A phenylalanine marks this site on the target, a cupin type-2 domain-containing protein. It lies in a loop rich in alanine and proline, which offers a helical minibinder both nonpolar surface and backbone groups for hydrogen bonding.

Target sequence: MTYGPNDRFWFLGGQARVLVPGKATGGSLSVMEFTDAAGHAPPLHVHDNEEEVWIVLDGRIRFFVGGETFDLEPGQVAYGPRGVAHSYLVRSETARLAAVFAPGDVEEWFTSNGSPVTDVDAVPAAFDIGAILASADAFRVRVAGPPPTE

Starting binder: MSYEELLKAHKLLSSFVQNKKNAENLSDEELATLYNTAKDLAEKARKYKKEKDPETALLARIVVIYGRFAMKMFEKIREEQQ

Structure prediction before any mutation:
Amino acid sequence: MTYGPNDRFWFLGGQARVLVPGKATGGSLSVMEFTDAAGHAPPLHVHDNEEEVWIVLDGRIRFFVGGETFDLEPGQVAYGPRGVAHSYLVRSETARLAAVFAPGDVEEWFTSNGSPVTDVDAVPAAFDIGAILASADAFRVRVAGPPPTE
Amino acid sequence: MSYEELLKAHKLLSSFVQNKKNAENLSDEELATLYNTAKDLAEKARKYKKEKDPETALLARIVVIYGRFAMKMFEKIREEQQ
Repeated sequence: MTYGPNDRFWFLGGQARVLVPGKATGGSLSVMEFTDAAGHAPPLHVHDNEEEVWIVLDGRIRFFVGGETFDLEPGQVAYGPRGVAHSYLVRSETARLAAVFAPGDVEEWFTSNGSPVTDVDAVPAAFDIGAILASADAFRVRVAGPPPTE
Repeated sequence: MSYEELLKAHKLLSSFVQNKKNAENLSDEELATLYNTAKDLAEKARKYKKEKDPETALLARIVVIYGRFAMKMFEKIREEQQ
């Protein structure tokens, strides 16, 4: 599925969109936006190919990087080094963040597994979590553990 | 709750939220029953968010989120029927 920069899609129960695709930067970087509800957390994972920078745009988010935690507010930034396990947990009613990936192309993992958002205040139809997690290896993303709980 | 039970809960709760129009035609008693079903599934799933298996833990978290959404949806429909 191909999504333009204004197209939101569901991924693992959260909302995402691609703000700057890797194609637009010659593969140097890509930028995604995530909008998630309270208690949302992806699994702990590792990007073998990418440096990742998170910028909190709204709400409060706890980031987990290499066994350390960082509680961030809008305008604050976290860094996820290549090869280091990381995740995040939404601590406010909703949160919005940008993620910069360098290099870019990993955003295709998200778009390949996404489904269109038709109501931003809803949840998506049921989806196959196992299939989505299993597809990560093709993008050199490794699941390293369960989502954080605190 | 097993992984299979969490899958069934995910599908059932998804069906609740995807069939809002059908829910709007239900009696208050039927809506209360569905609300309690969603509540019970979410409460059971919360206990499995700490599972070591990443897929099971993530699915449990998703079931909690869907359950909360379904509860809110049914509650709003009941209020609108007053």

All structures and effects on binding described here are computer predictions, not measurements. At the start, binder helix 1 lies along the target loop from V123 to that phenylalanine, F127, while helix 4 reaches from the loop across to target A41 and P147. Every replacement is in the binder.

## Mutant 1

Problem: What does K49M/K52P do in helix 3 and the following loop?

Solution: Predicted affinity increases, and this becomes the best design so far. Before and after, residue 49 only grazes target T149 and residue 52 target P146, so contacts do not explain the gain. Proline may stiffen the binder loop.

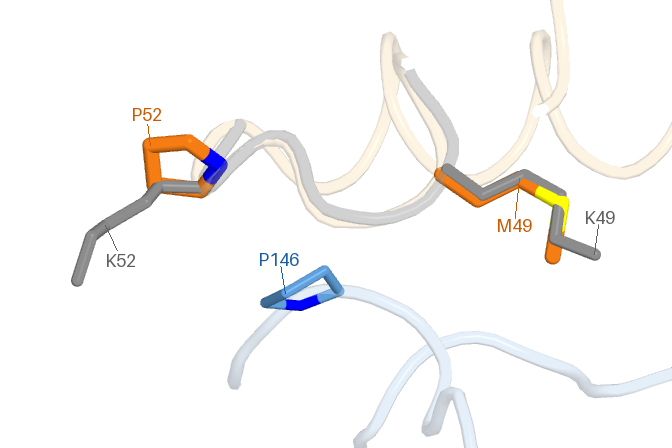
K49M/K52P near target P146, with old side chains gray, new ones orange and target residues blue. Each close-up shows one of several predicted models, with close polar atoms joined by dashes; only those that persist from model to model count as bonds in the text.

## Mutant 2

Problem: How does H10Y/E55Q/I65S fare across helices 1 and 4?

Solution: The modelled interaction gets much weaker, and no reliable pose emerges. H10 originally rests against target A126 and F127, E55 hydrogen-bonds to the backbone of target G130, and I65 meets target H40. Extra bulk, lost charge or lost nonpolar surface could each be responsible.

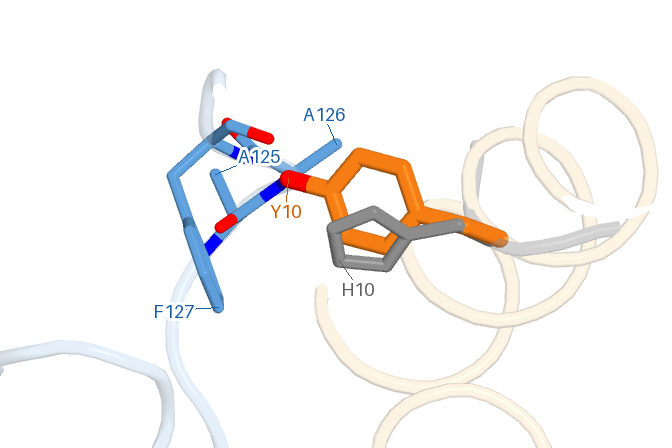
H10Y, overlaid on the earlier pose, beside target A125, A126 and F127.

## Mutant 3

Problem: What follows from S14K/K72R, which puts longer, basic side chains on helices 1 and 4?

Solution: Predicted affinity decreases sharply, leaving the binder's placement uncertain. S14 sits against target A125 and A126, bonding to the latter's backbone, where lysine may not fit. Arginine could in principle preserve K72's salt bridge to target E93.

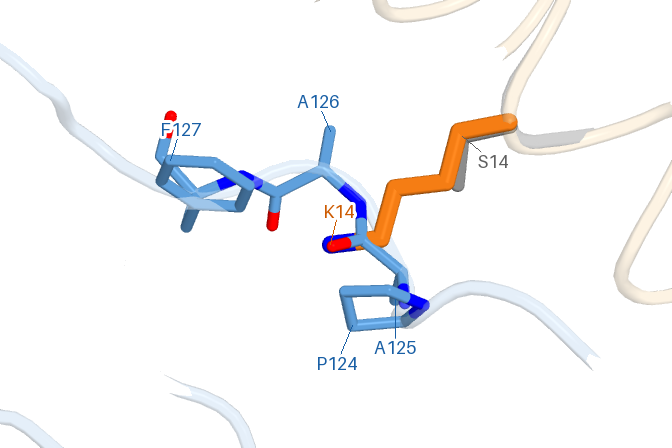
S14K, overlaid on the earlier pose, beside target P124 to F127.

## Mutant 4

Problem: What is the effect of K11Y/N25K/F69M, in helices 1, 2 and 4?

Solution: The modelled interaction gets stronger, and all three replacements carry forward. Y11 settles against target A126, which lysine only brushed. Flexible M69 meets target P124, whereas phenylalanine covered D121 to V123. Residue 25 has no lasting contact either way.

Binder H10 also gains a hydrogen bond to the target F127 backbone, while E55 loses its bond to target G130. A closer fit along the loop may explain the gain, but no replacement is tested alone.

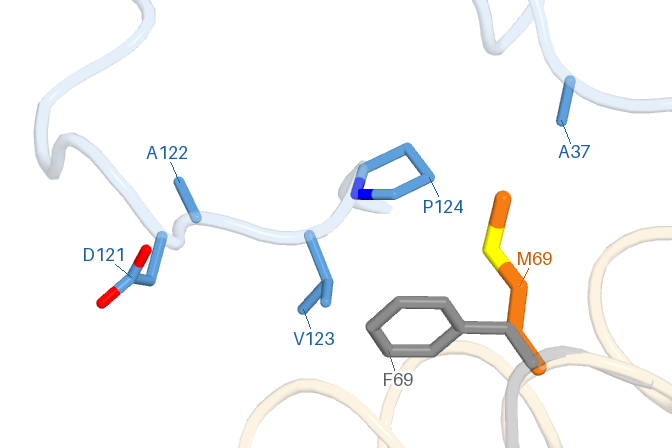
F69M with target A37 and D121 to P124.

## Mutant 5

Problem: How does helix 4 respond to Y66K/K72E?

Solution: A large decrease in predicted affinity results, with a different pose. Y66 lies against target G13 and P124 and hydrogen-bonds to the A125 backbone, whereas K66 ends up at target Y79. E72 loses the salt bridge to target E93 and might repel it.

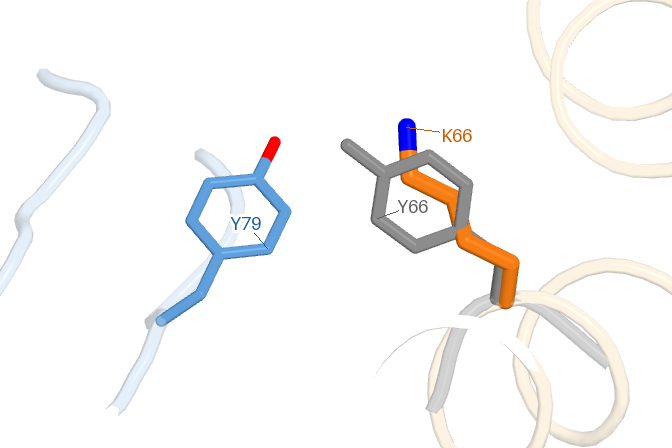
Y66K near target Y79, with the old binder overlaid on the new pose.

## Mutant 6

Problem: What happens with Q18W/Y66K/K72Q, where residue 72 is neutral?

Solution: The modelled interaction again gets far weaker, now without a dependable pose. Charge reversal at 72 is thus not needed for a large loss. The Y66 ring and the K72 charge are gone, as is the Q18 amide, which hydrogen-bonds to the backbone of target V123 and P124.

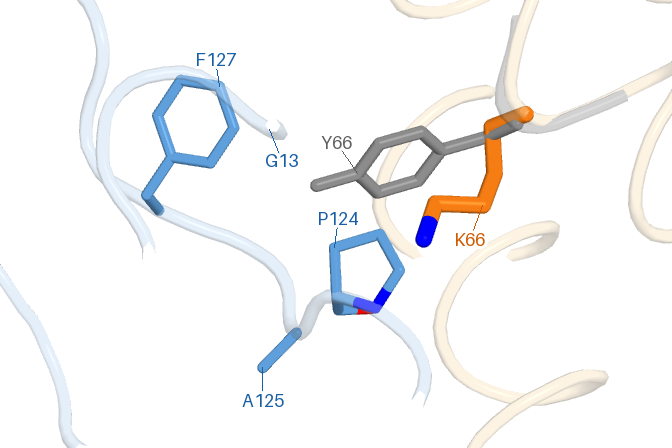
Y66K, overlaid on the earlier pose, with target G13, P124, A125 and F127.

## Mutant 7

Problem: What comes of E51D/Y66F, which shortens a loop acid and removes a hydroxyl from helix 4?

Solution: Predicted affinity decreases. F66 lies against target V123, P124 and F127, but loses the G13 contact and the bond to the A125 backbone. Residue 51 stays marginal to target P146, so the missing hydroxyl is the likelier cause, even though binder E55 regains its bond to target G130.

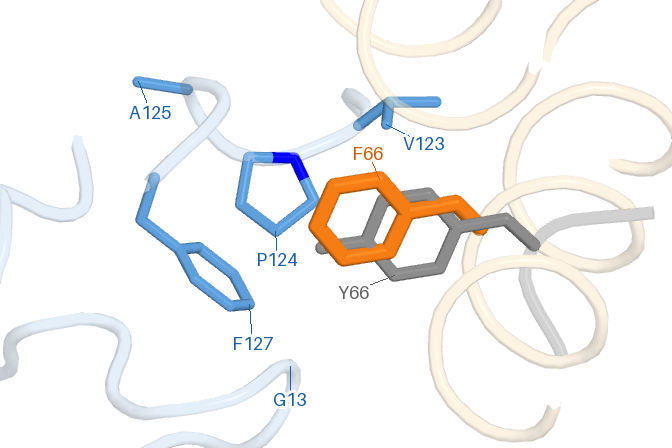
Y66F among target G13, V123, P124, A125 and F127.

## Mutant 8

Problem: What does E55R/A57H/L58Y do near the start of helix 4?

Solution: The modelled interaction gets markedly weaker. L58 occupies a nonpolar patch of target L12, P43, I129, L133 and P147. Y58 adds target A41 and P42 but loses L133, and R55 only skims I129 and L133, where glutamate sat closely. H57 extends from target P146 to P147. The added bulk may loosen the fit against the target helix.

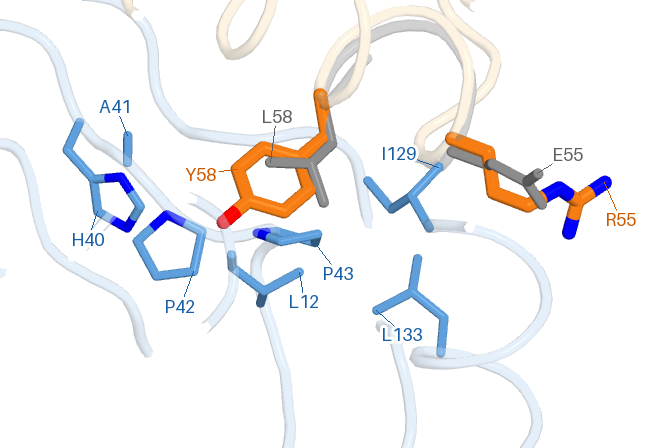
L58Y/E55R with target L12, H40 to P43, I129 and L133.

## Mutant 9

Problem: How does S14A/V17I change helix 1?

Solution: Predicted affinity increases, making this the best design so far. A14 keeps contact with target A126 despite losing serine's hydrogen bond, and I17 reaches target P124 as well as V123. Alanine's preference for helices and isoleucine's added nonpolar surface could both help.

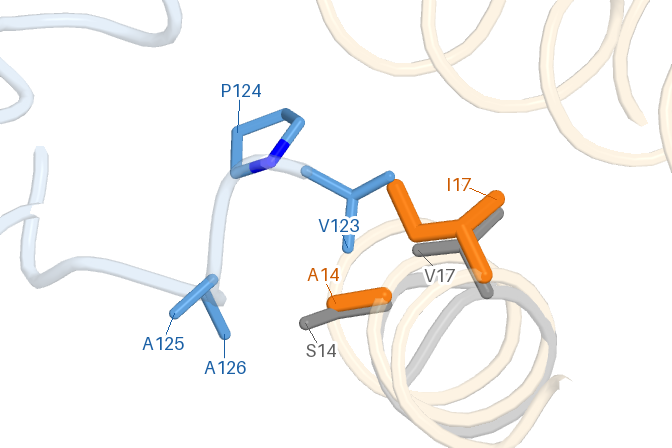
S14A/V17I along target V123 to A126.

## Mutant 10

Problem: What is the result of Y11N/I17V/M69R, all facing the target loop?

Solution: The modelled interaction gets much weaker. N11 still meets target A126, but V17 and R69 both lose target P124, and the arginine merely brushes V123. Binder H10 and Y66 also lose their hydrogen bonds to the loop. Reduced nonpolar cover probably loosens this region.

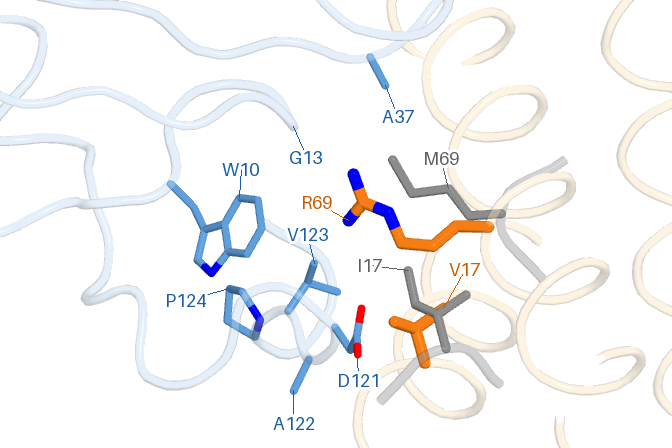
M69R/I17V with target W10, G13, A37 and D121 to P124.

## Mutant 11

Problem: How does L58I/R61Y fare on neighboring turns of helix 4?

Solution: Predicted affinity decreases steeply. I58 gains target V143 but loses L12 and P147. Y61 hydrogen-bonds to target H40 and the A41 backbone, replacing arginine's bonds to the G39 and P148 backbones. Binder P54 also leaves target G145 and P146, suggesting that the helix shifts.

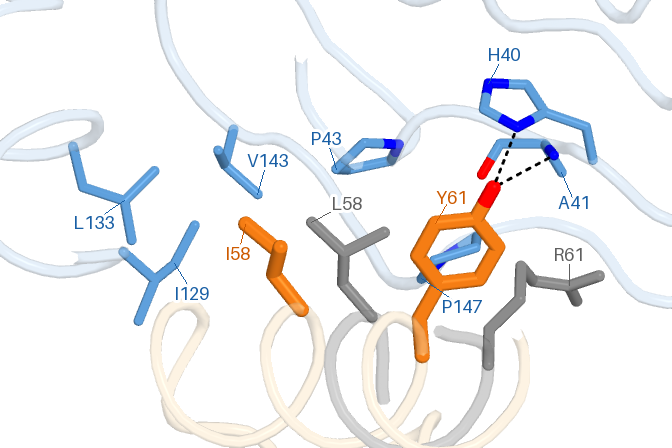
L58I/R61Y with target H40, A41, P43, I129, L133, V143 and P147.

## Mutant 12

Problem: What does Q18L/R61D do at two polar interface positions?

Solution: The modelled interaction gets far weaker, and no trustworthy pose is found. Q18 and R61 both donate hydrogen bonds to the target backbone. Neither leucine nor the short, acidic aspartate can fill that role, so either could account for the loss.

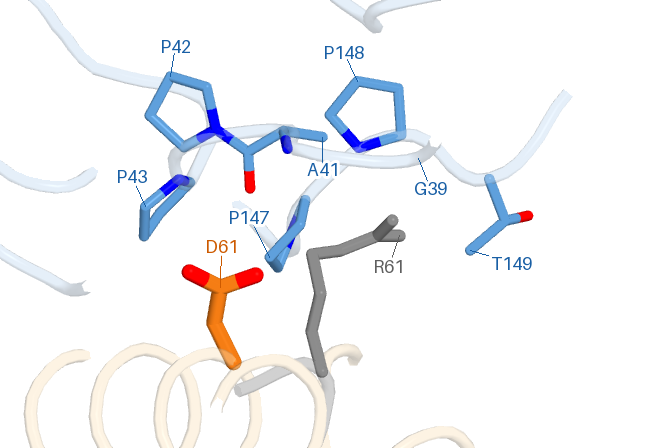
R61D near target G39, A41 to P43 and P147 to T149.

## Mutant 13

Problem: What happens with K20H/R61Y, which changes helix 2 and leaves L58 in place?

Solution: Again, predicted affinity decreases greatly. H20 meets target V123, where lysine had no stable contact, while binder I17 loses target P124. Y61 once more trades arginine's bonds for target H40 and A41. The repeated result suggests that tyrosine is a poor substitute for R61.

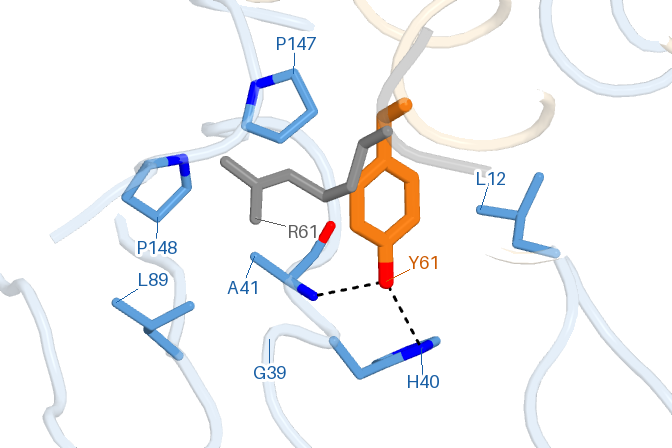
R61Y with target L12, G39 to A41, L89, P147 and P148.

## Mutant 14

Problem: What is the effect of I17L/I62G/I65L on three isoleucines in helices 1 and 4?

Solution: The modelled interaction gets weaker. L17 retains target V123 and P124, and L65 retains target G39 and H40. Glycine at 62 gives up target F127 and may destabilize the helix, making it the likeliest cause.

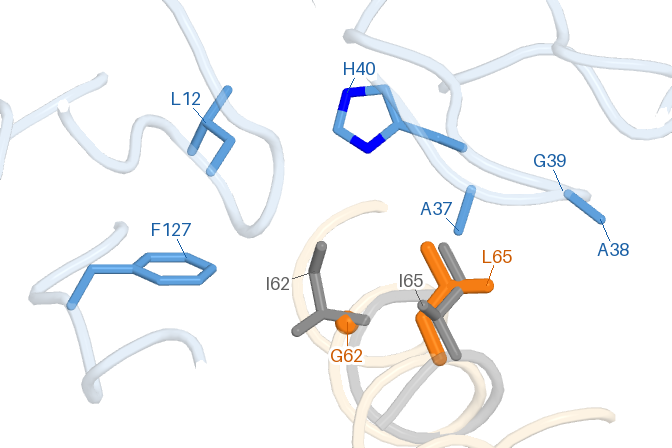
I65L/I62G with target L12, A37 to H40 and F127.

## Mutant 15

Problem: How do helices 1 and 4 respond to A14G/Q18H/K72F?

Solution: Predicted affinity decreases by a wide margin, and the pose is unresolved. Glycine removes the methyl group facing target A126, histidine may miss glutamine's backbone partners, and phenylalanine cannot form a salt bridge with target E93. These effects cannot be separated.

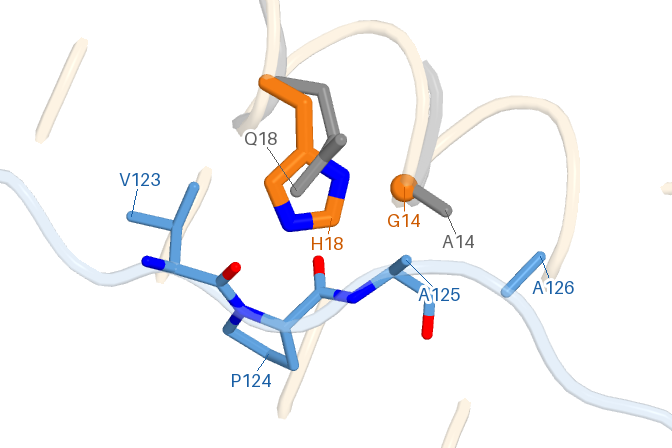
Q18H/A14G, overlaid on the earlier pose, along target V123 to A126.

## Mutant 16

Problem: What follows from A14L/K20T/L59W, in helices 1, 2 and 4?

Solution: The modelled interaction gets much weaker, with no credible placement. K20 has no persistent target contact, so crowding seems more plausible: leucine where A14 meets target A126, or tryptophan where L59 meets target I129.

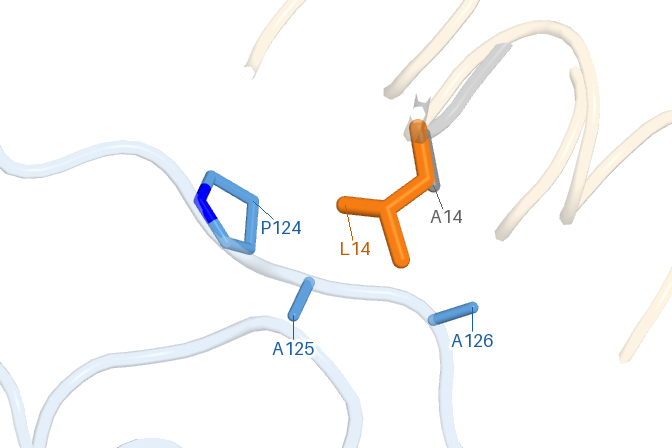
A14L, overlaid on the earlier pose, beside target P124 to A126.

## What the target wants

The best design overall is mutant 9, which combines K11Y/S14A/V17I/N25K/K49M/K52P/F69M. Its predicted affinity is far above that of the start, and its modelled interface is confident.

Final binder: MSYEELLKAHYLLASFIQNKKNAEKLSDEELATLYNTAKDLAEKARKYMKEPDPETALLARIVVIYGRMAMKMFEKIREEQQ

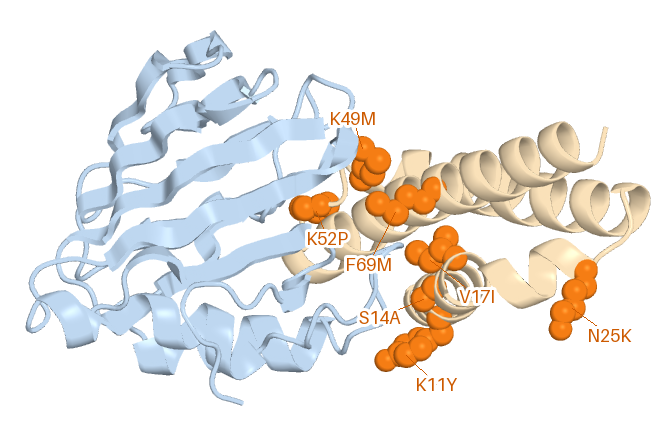
The final complex, with the target pale blue, the binder pale orange and side chains that differ from the start as orange spheres.

The predictions favor close nonpolar cover of the target's V123 to F127 loop, supplied by binder Y11, a small alanine at 14, I17, I62 and M69. They favor leucine at 58 for the patch around target P43, I129 and L133, with P54, E55 and L59 alongside.

The favored polar groups mostly reach the target backbone: binder H10 to F127, Q18 to V123 and P124, Y66 with its hydroxyl to A125, and R61 to G39 and P148. Binder K72 adds a salt bridge to target E93.

The predictions argue against bulk at 14 or 58, glycine at 14 or 62, lysine at 66, arginine at 69, and replacing Q18, R61 or K72. Because every mutant combines replacements, these preferences for single positions remain inferences.